Student: The target is ribonuclease P protein component, from Alphaproteobacteria: MCSTLGDKNQSISSLKNRADFLRLNKSGKKWIAKNLIIQADEGTGEGRLRYGITVTKKTYKSAVKRNRIKRRLRALANDILKNKAIKNKDYVLIGRPSTLDAPYQTLEKDLIWCLKRMECHA

The starting minibinder is: SEEEEIERLMAELERLAEKYSKDPEERRKAREFLREIRRLAKRPKEYVEFAIDIYRVNPGASASYRQDIMDHYEQ

All structures and binding outcomes here are computed, not measured. Are the binder edits E46I and D53N predicted to compromise binding relative to the start?

Tutor: Yes, they compromise it in the prediction. Both remove a negative charge from helix 3. Neither the start nor this variant has a reliable placement on the target, so contacts cannot explain the drop. The start remains the incumbent.

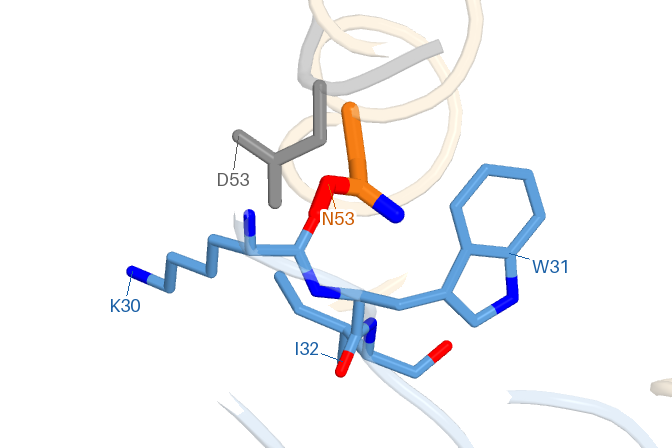
D53N near target Lys30, Trp31 and Ile32, with the old binder overlaid on the new pose (old side chain gray, new orange, target blue). Each close-up shows one of several predicted models, with close polar atoms joined by dashes; the text goes by what most predictions agree on, which may be fewer bonds.

Student: Do V57Y and Y65L render the binder less effective at binding in the model?

Tutor: Yes, less effective. Helix 3 gains an aromatic ring and helix 4 loses one, but the binding position stays uncertain, leaving no contacts to interpret.

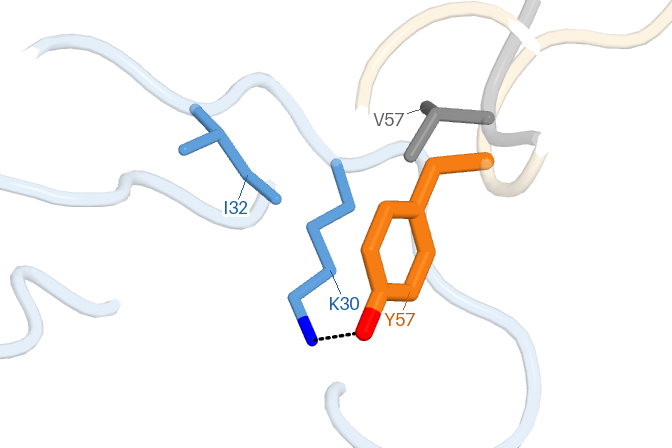
V57Y near target Lys30 and Ile32, with the old binder overlaid on the new pose.

Student: Do S64E and Y73R sacrifice predicted binding strength?

Tutor: Yes, predicted strength falls. These opposite charges in helix 4 still yield no dependable docking, so the cause is unclear.

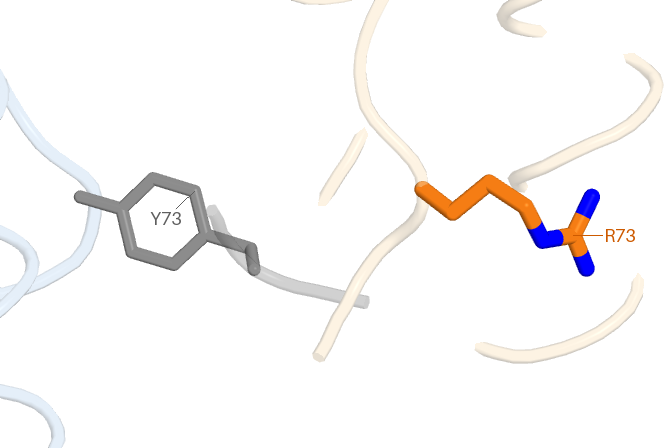
Y73R, with the old binder overlaid on the new pose and no target residue close enough to draw.

Student: Does the variant with N58Q and Y65D lose or gain predicted affinity?

Tutor: It gains a great deal in the prediction and becomes the incumbent. A well-defined interface now appears. Binder Gln58, in a loop, lies against target Lys30 and Trp31 and hydrogen-bonds to the backbone of Ile32. Binder Asp65, in helix 4, touches target Trp31 and forms a salt bridge with Arg117. Glutamine's extra reach and aspartate's charge plausibly suit these partners, though their contributions cannot be separated.

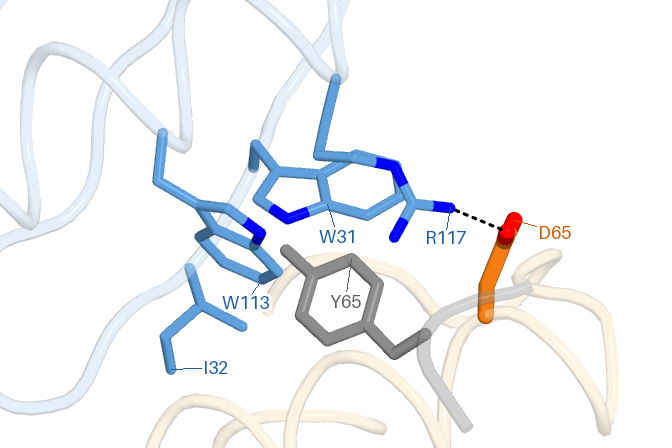
Y65D with target Trp31, Ile32, Trp113 and Arg117.

Student: Do R66K and I69T weaken the modelled interaction?

Tutor: Yes, they weaken it, so neither is kept. Binder position 66 has no lasting target contact with either side chain. Binder Ile69 nestles among target Trp31, Ile32 and Trp113; threonine keeps the latter two and hydrogen-bonds to Trp31, while binder Ile54 gains contact with target Ile32. Those contacts don't clearly explain the loss.

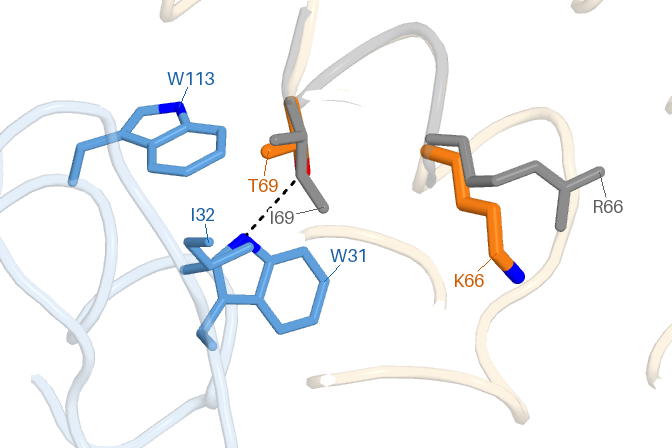
I69T and R66K with target Trp31, Ile32 and Trp113.

Student: Do Q58N, D65I and H72F compromise predicted recognition of the target?

Tutor: Yes, severely, and the defined binding mode disappears. The edits shorten the binder's Gln58, remove the charge that pairs with target Arg117, and replace binder His72, which rests on target Trp113 and hydrogen-bonds to Asp110. Phenylalanine cannot make that bond. Any of these could matter.

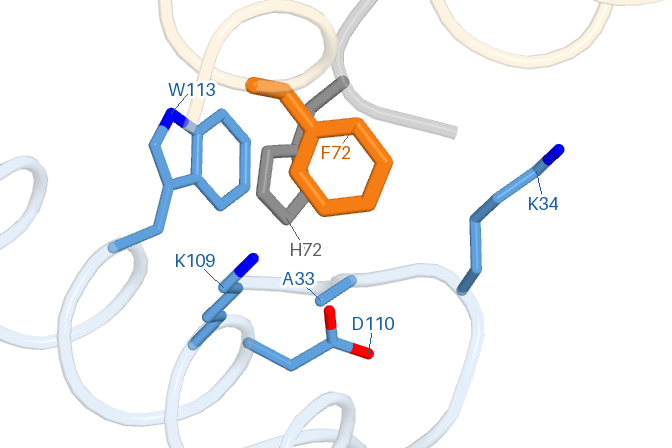
H72F with target Lys109, Asp110 and Trp113.

Student: Are V57D and H72K expected to compromise binding relative to the incumbent?

Tutor: Yes, by a wide margin, with no trustworthy placement left. Binder Val57, in helix 3, sits against target Lys30, Ile32 and Ile37, a largely greasy patch where a carboxylate is probably costly. Lysine at 72 could in principle pair with target Asp110, but lacks histidine's ring for Trp113.

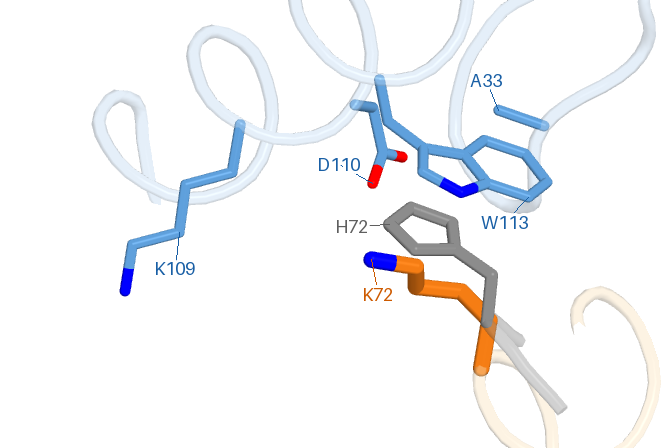
H72K with target Lys109, Asp110 and Trp113.

Student: Do V57I and D65Y make the binder less effective in the prediction?

Tutor: Yes, far less effective, and the model no longer places it reliably. Restoring tyrosine at 65 gives up the salt bridge to target Arg117, and isoleucine may crowd valine's site. Binder Gln58 is still present, so it does not guarantee the interface.

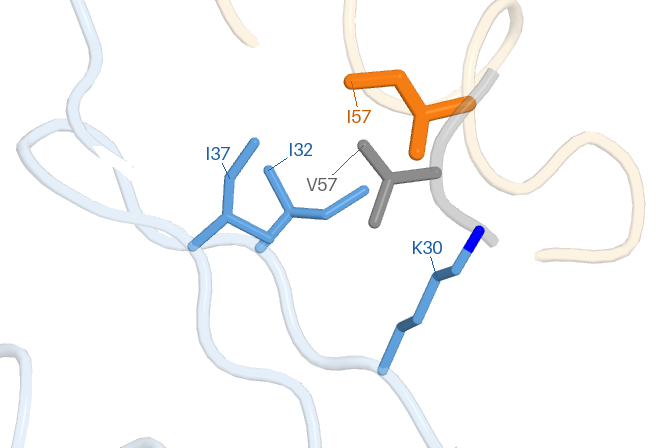
V57I with target Lys30, Ile32 and Ile37.

Student: Do D68F and Y73D cost any computed binding strength?

Tutor: Yes, computed strength drops. In helix 4, binder Phe68 lies against target Trp113 and Arg117 but forfeits aspartate's salt bridge to that arginine. Binder Asp73 loses tyrosine's contact with target Lys34, despite the complementary charge. The added packing, including binder Ile54 against target Ile32, apparently does not compensate.

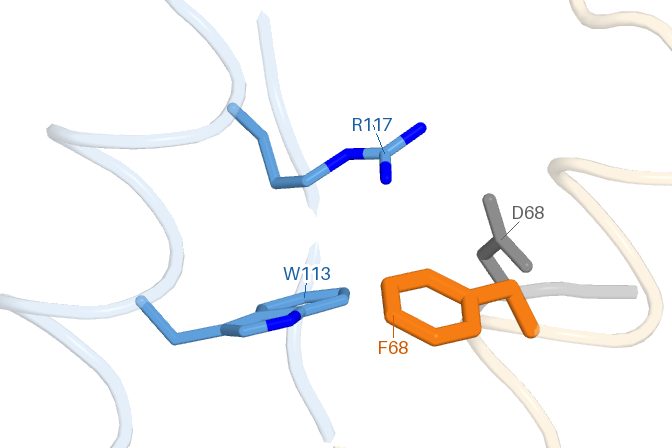
D68F with target Trp113 and Arg117.

Student: With D53Y and I69M, does predicted affinity rise or fall?

Tutor: It falls sharply in the prediction, and the docking becomes uncertain. Tyrosine cannot reproduce the salt bridge from binder Asp53 to target Arg96. Methionine is longer and more flexible than isoleucine and may fit poorly beside the target's tryptophans.

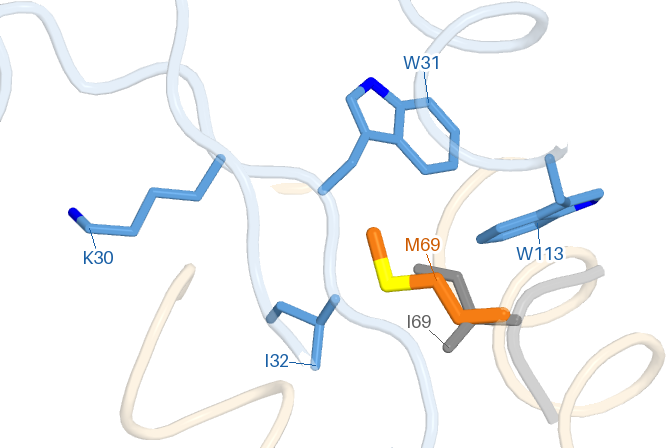
I69M with target Lys30, Trp31, Ile32 and Trp113.

Student: Do D65F and I69T loosen the predicted interaction?

Tutor: Yes, greatly. Binder Phe65 touches target Trp31 and Arg117, but the salt bridge is gone. Binder Thr69 retains only target Trp113, losing Trp31 and Ile32. The earlier I69T variant suffers less, which casts suspicion on D65F: a ring seems a poor substitute for the charge.

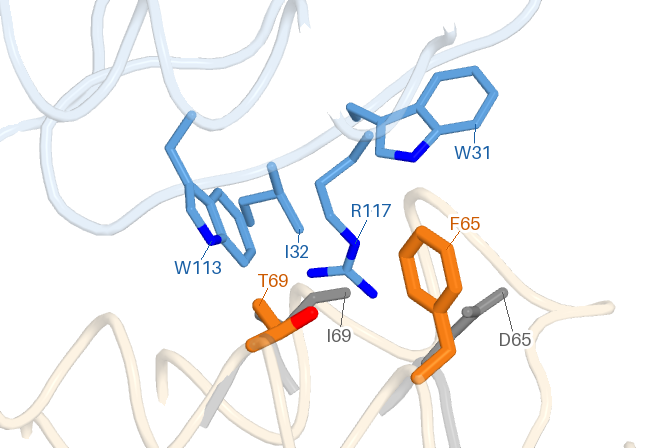
I69T and D65F with target Trp31, Ile32, Trp113 and Arg117.

Student: Do V57A and D68T compromise recognition in the model?

Tutor: Yes, badly, leaving no clear binding mode. Alanine offers less surface to target Lys30, Ile32 and Ile37, and threonine has no charge for target Arg117. Either loss could be responsible.

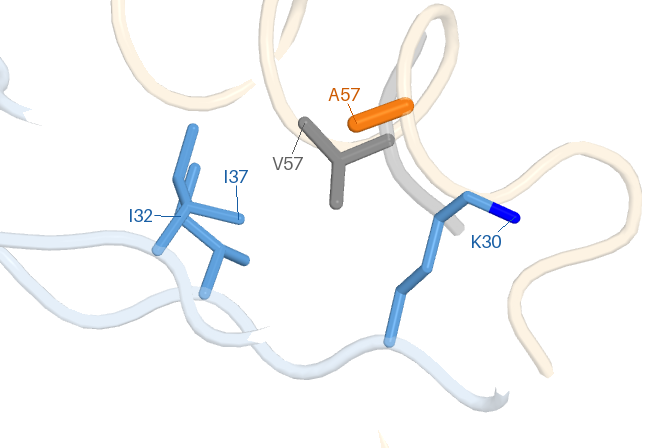
V57A with target Lys30, Ile32 and Ile37, the variant overlaid on the earlier design's pose.

Student: Do A41G and I69T compromise predicted binding relative to the incumbent?

Tutor: No, they are a predicted improvement, and both enter the new incumbent. Binder Thr69 replaces isoleucine's nonpolar contact with target Trp31 by a hydrogen bond, while still touching Ile32 and Trp113. Binder position 41, in a loop, has no stable target contact before or after. Since I69T makes the same contacts alongside R66K and loses, the hydrogen bond alone cannot explain the gain. Glycine's flexibility may help indirectly.

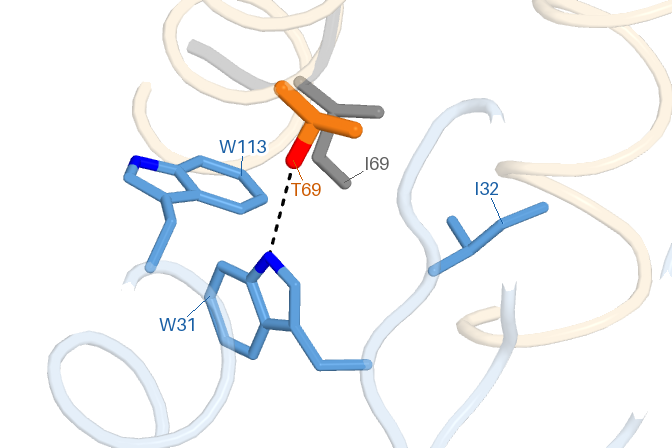
I69T with target Trp31, Ile32 and Trp113.

Student: Are R66K and M70F predicted to make the binder less effective?

Tutor: Yes, less effective. Neither helix 4 position steadily touches the target, before or after. Yet binder Phe50 loses contact with target Lys34, and binder Val57 and Gln58 with target Lys30, suggesting a shift in how the binder sits. R66K now features in two losing variants, though never alone.

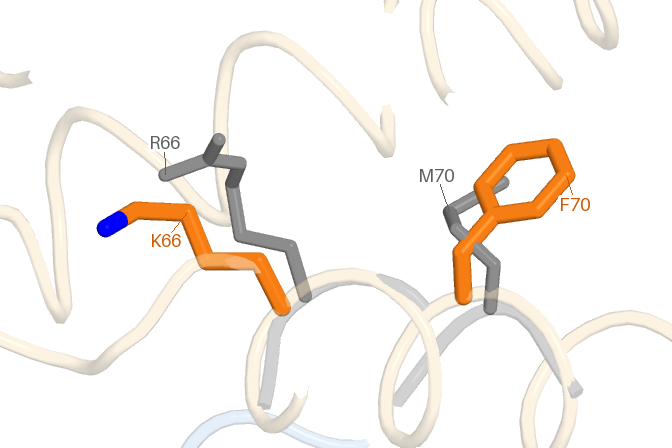
R66K and M70F, with no target residue close enough to draw.

Student: Do T69H and H72Y sacrifice modelled binding strength?

Tutor: Yes, a large amount, despite added contacts. Binder His69 touches target Trp31, Ile32 and Trp113, trading the hydrogen bond to Trp31 for one to Ile32's backbone. Binder Tyr72 keeps the target Asp110 bond and Trp113 contact, and adds packing and backbone hydrogen bonds at Lys109 and Asp110. However, binder Phe50 loses target Arg96. The larger side chains may displace the binder, but the contacts hardly explain so large a drop.

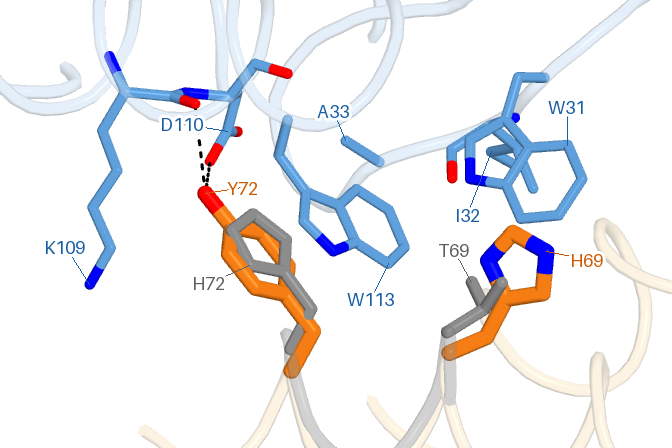
H72Y and T69H with target Trp31, Ile32, Lys109, Asp110 and Trp113.

Student: Does the variant with R56E, D68E and E74L lose or gain computed affinity?

Tutor: It loses computed affinity, and the incumbent stays. R56E removes a positive charge near target Lys58, which ought to help, but makes no lasting contact. Binder Glu68 keeps the salt bridge to target Arg117 without aspartate's packing against it. Binder position 74 stays out of steady contact. Nothing here identifies a culprit.

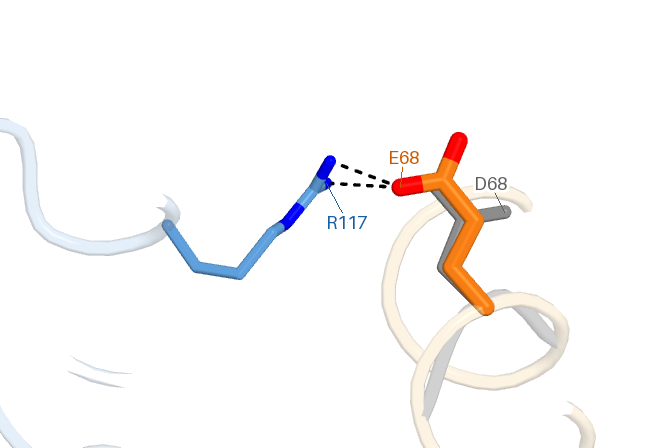
D68E with target Arg117.

Student: Do F50M and Y73S weaken the modelled interaction with the target?

Tutor: Yes, they weaken it greatly, and the binder's placement becomes unreliable. Binder Phe50, in helix 3, spreads across target Ile32, Ala33, Lys34 and Arg96, while binder Tyr73 also leans on Lys34. Flexible methionine and small serine probably cannot supply the broad surfaces of those rings.

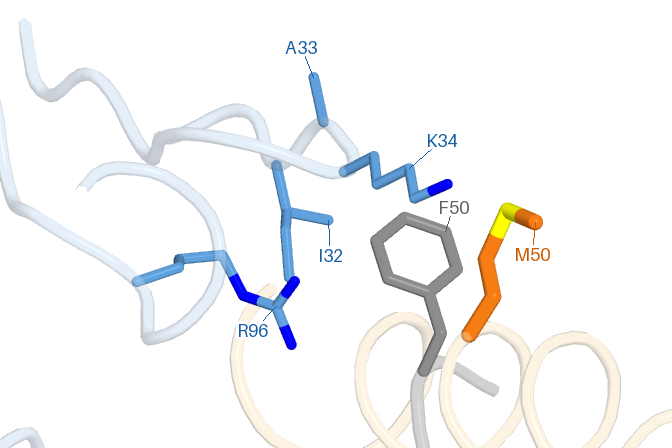
F50M with target Ile32, Ala33, Lys34 and Arg96, the variant overlaid on the earlier design's pose.

Student: Do F50Y and Y73H compromise predicted recognition?

Tutor: Yes, heavily, again without a settled binding mode. Both positions keep a ring, so aromatic character alone seems insufficient. Tyrosine's hydroxyl may fit poorly in Phe50's site, or the smaller, more polar histidine may cover target Lys34 less well.

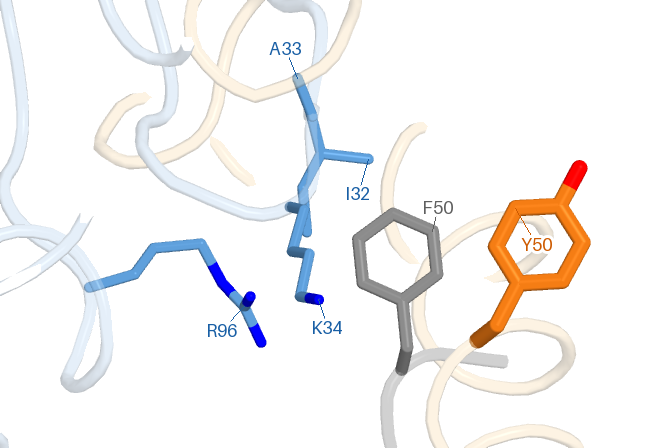
F50Y with target Ile32, Ala33, Lys34 and Arg96, the variant overlaid on the earlier design's pose.

Student: Are E2R, E36R and D68E expected to compromise binding relative to the incumbent?

Tutor: No, they are a predicted improvement, and all three are carried forward. Binder Glu68 again keeps the salt bridge to target Arg117 while losing the packing. The new arginines, in helices 1 and 2, make no steady target contact, nor do the glutamates they replace. Binder Thr69 even loses its hydrogen bond to target Trp31 and its contact with Ile32. The contacts don't explain the gain, and with D68E also in a losing variant, it cannot be singled out.

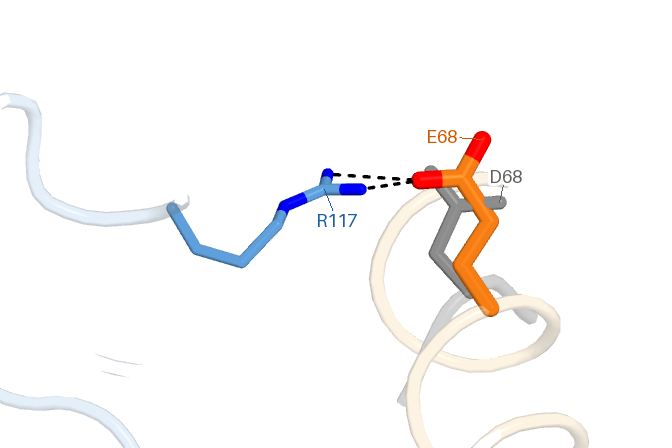
D68E with target Arg117.

Student: Which design comes out best overall?

Tutor: That last variant, predicted to bind far better than the start, with a well-defined interface. It carries E2R, E36R, A41G, N58Q, Y65D, D68E and I69T: SREEEIERLMAELERLAEKYSKDPEERRKAREFLRRIRRLGKRPKEYVEFAIDIYRVQPGASASDRQETMDHYEQ

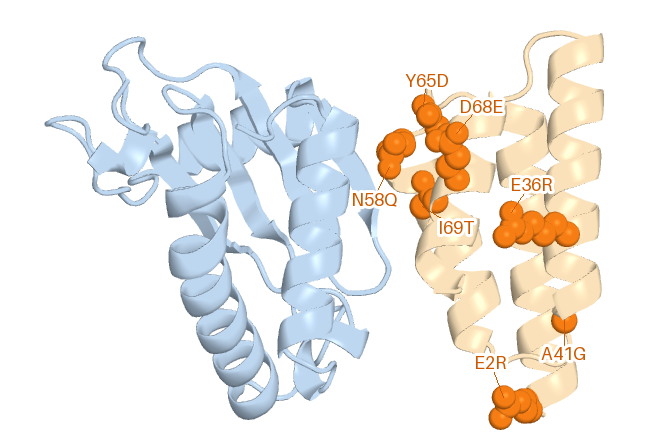
The whole final complex, with the target pale blue, the binder pale orange and the side chains that differ from the start as orange spheres.

Student: So what does this target want from a binder?

Tutor: The predictions favor nonpolar cover for the target's strand around Ile32, from binder Phe50, Ile54 and Val57, with binder Gln58 hydrogen-bonding to its backbone. They favor acids facing the target's arginines: binder Asp53 for Arg96, and binder Asp65 plus aspartate or glutamate at 68 for Arg117. Along helix 4, they favor compact threonine or isoleucine at 69 against target Trp113, histidine at 72 linking Trp113 and Asp110, and tyrosine at 73 against target Lys34.

Since edits always come in groups, the cautions are inferences. The predictions argue against neutralizing those acids, especially Asp65, resizing or charging Val57, replacing Phe50, His72 or Tyr73, and lengthening the side chain at 69 simply to add contacts.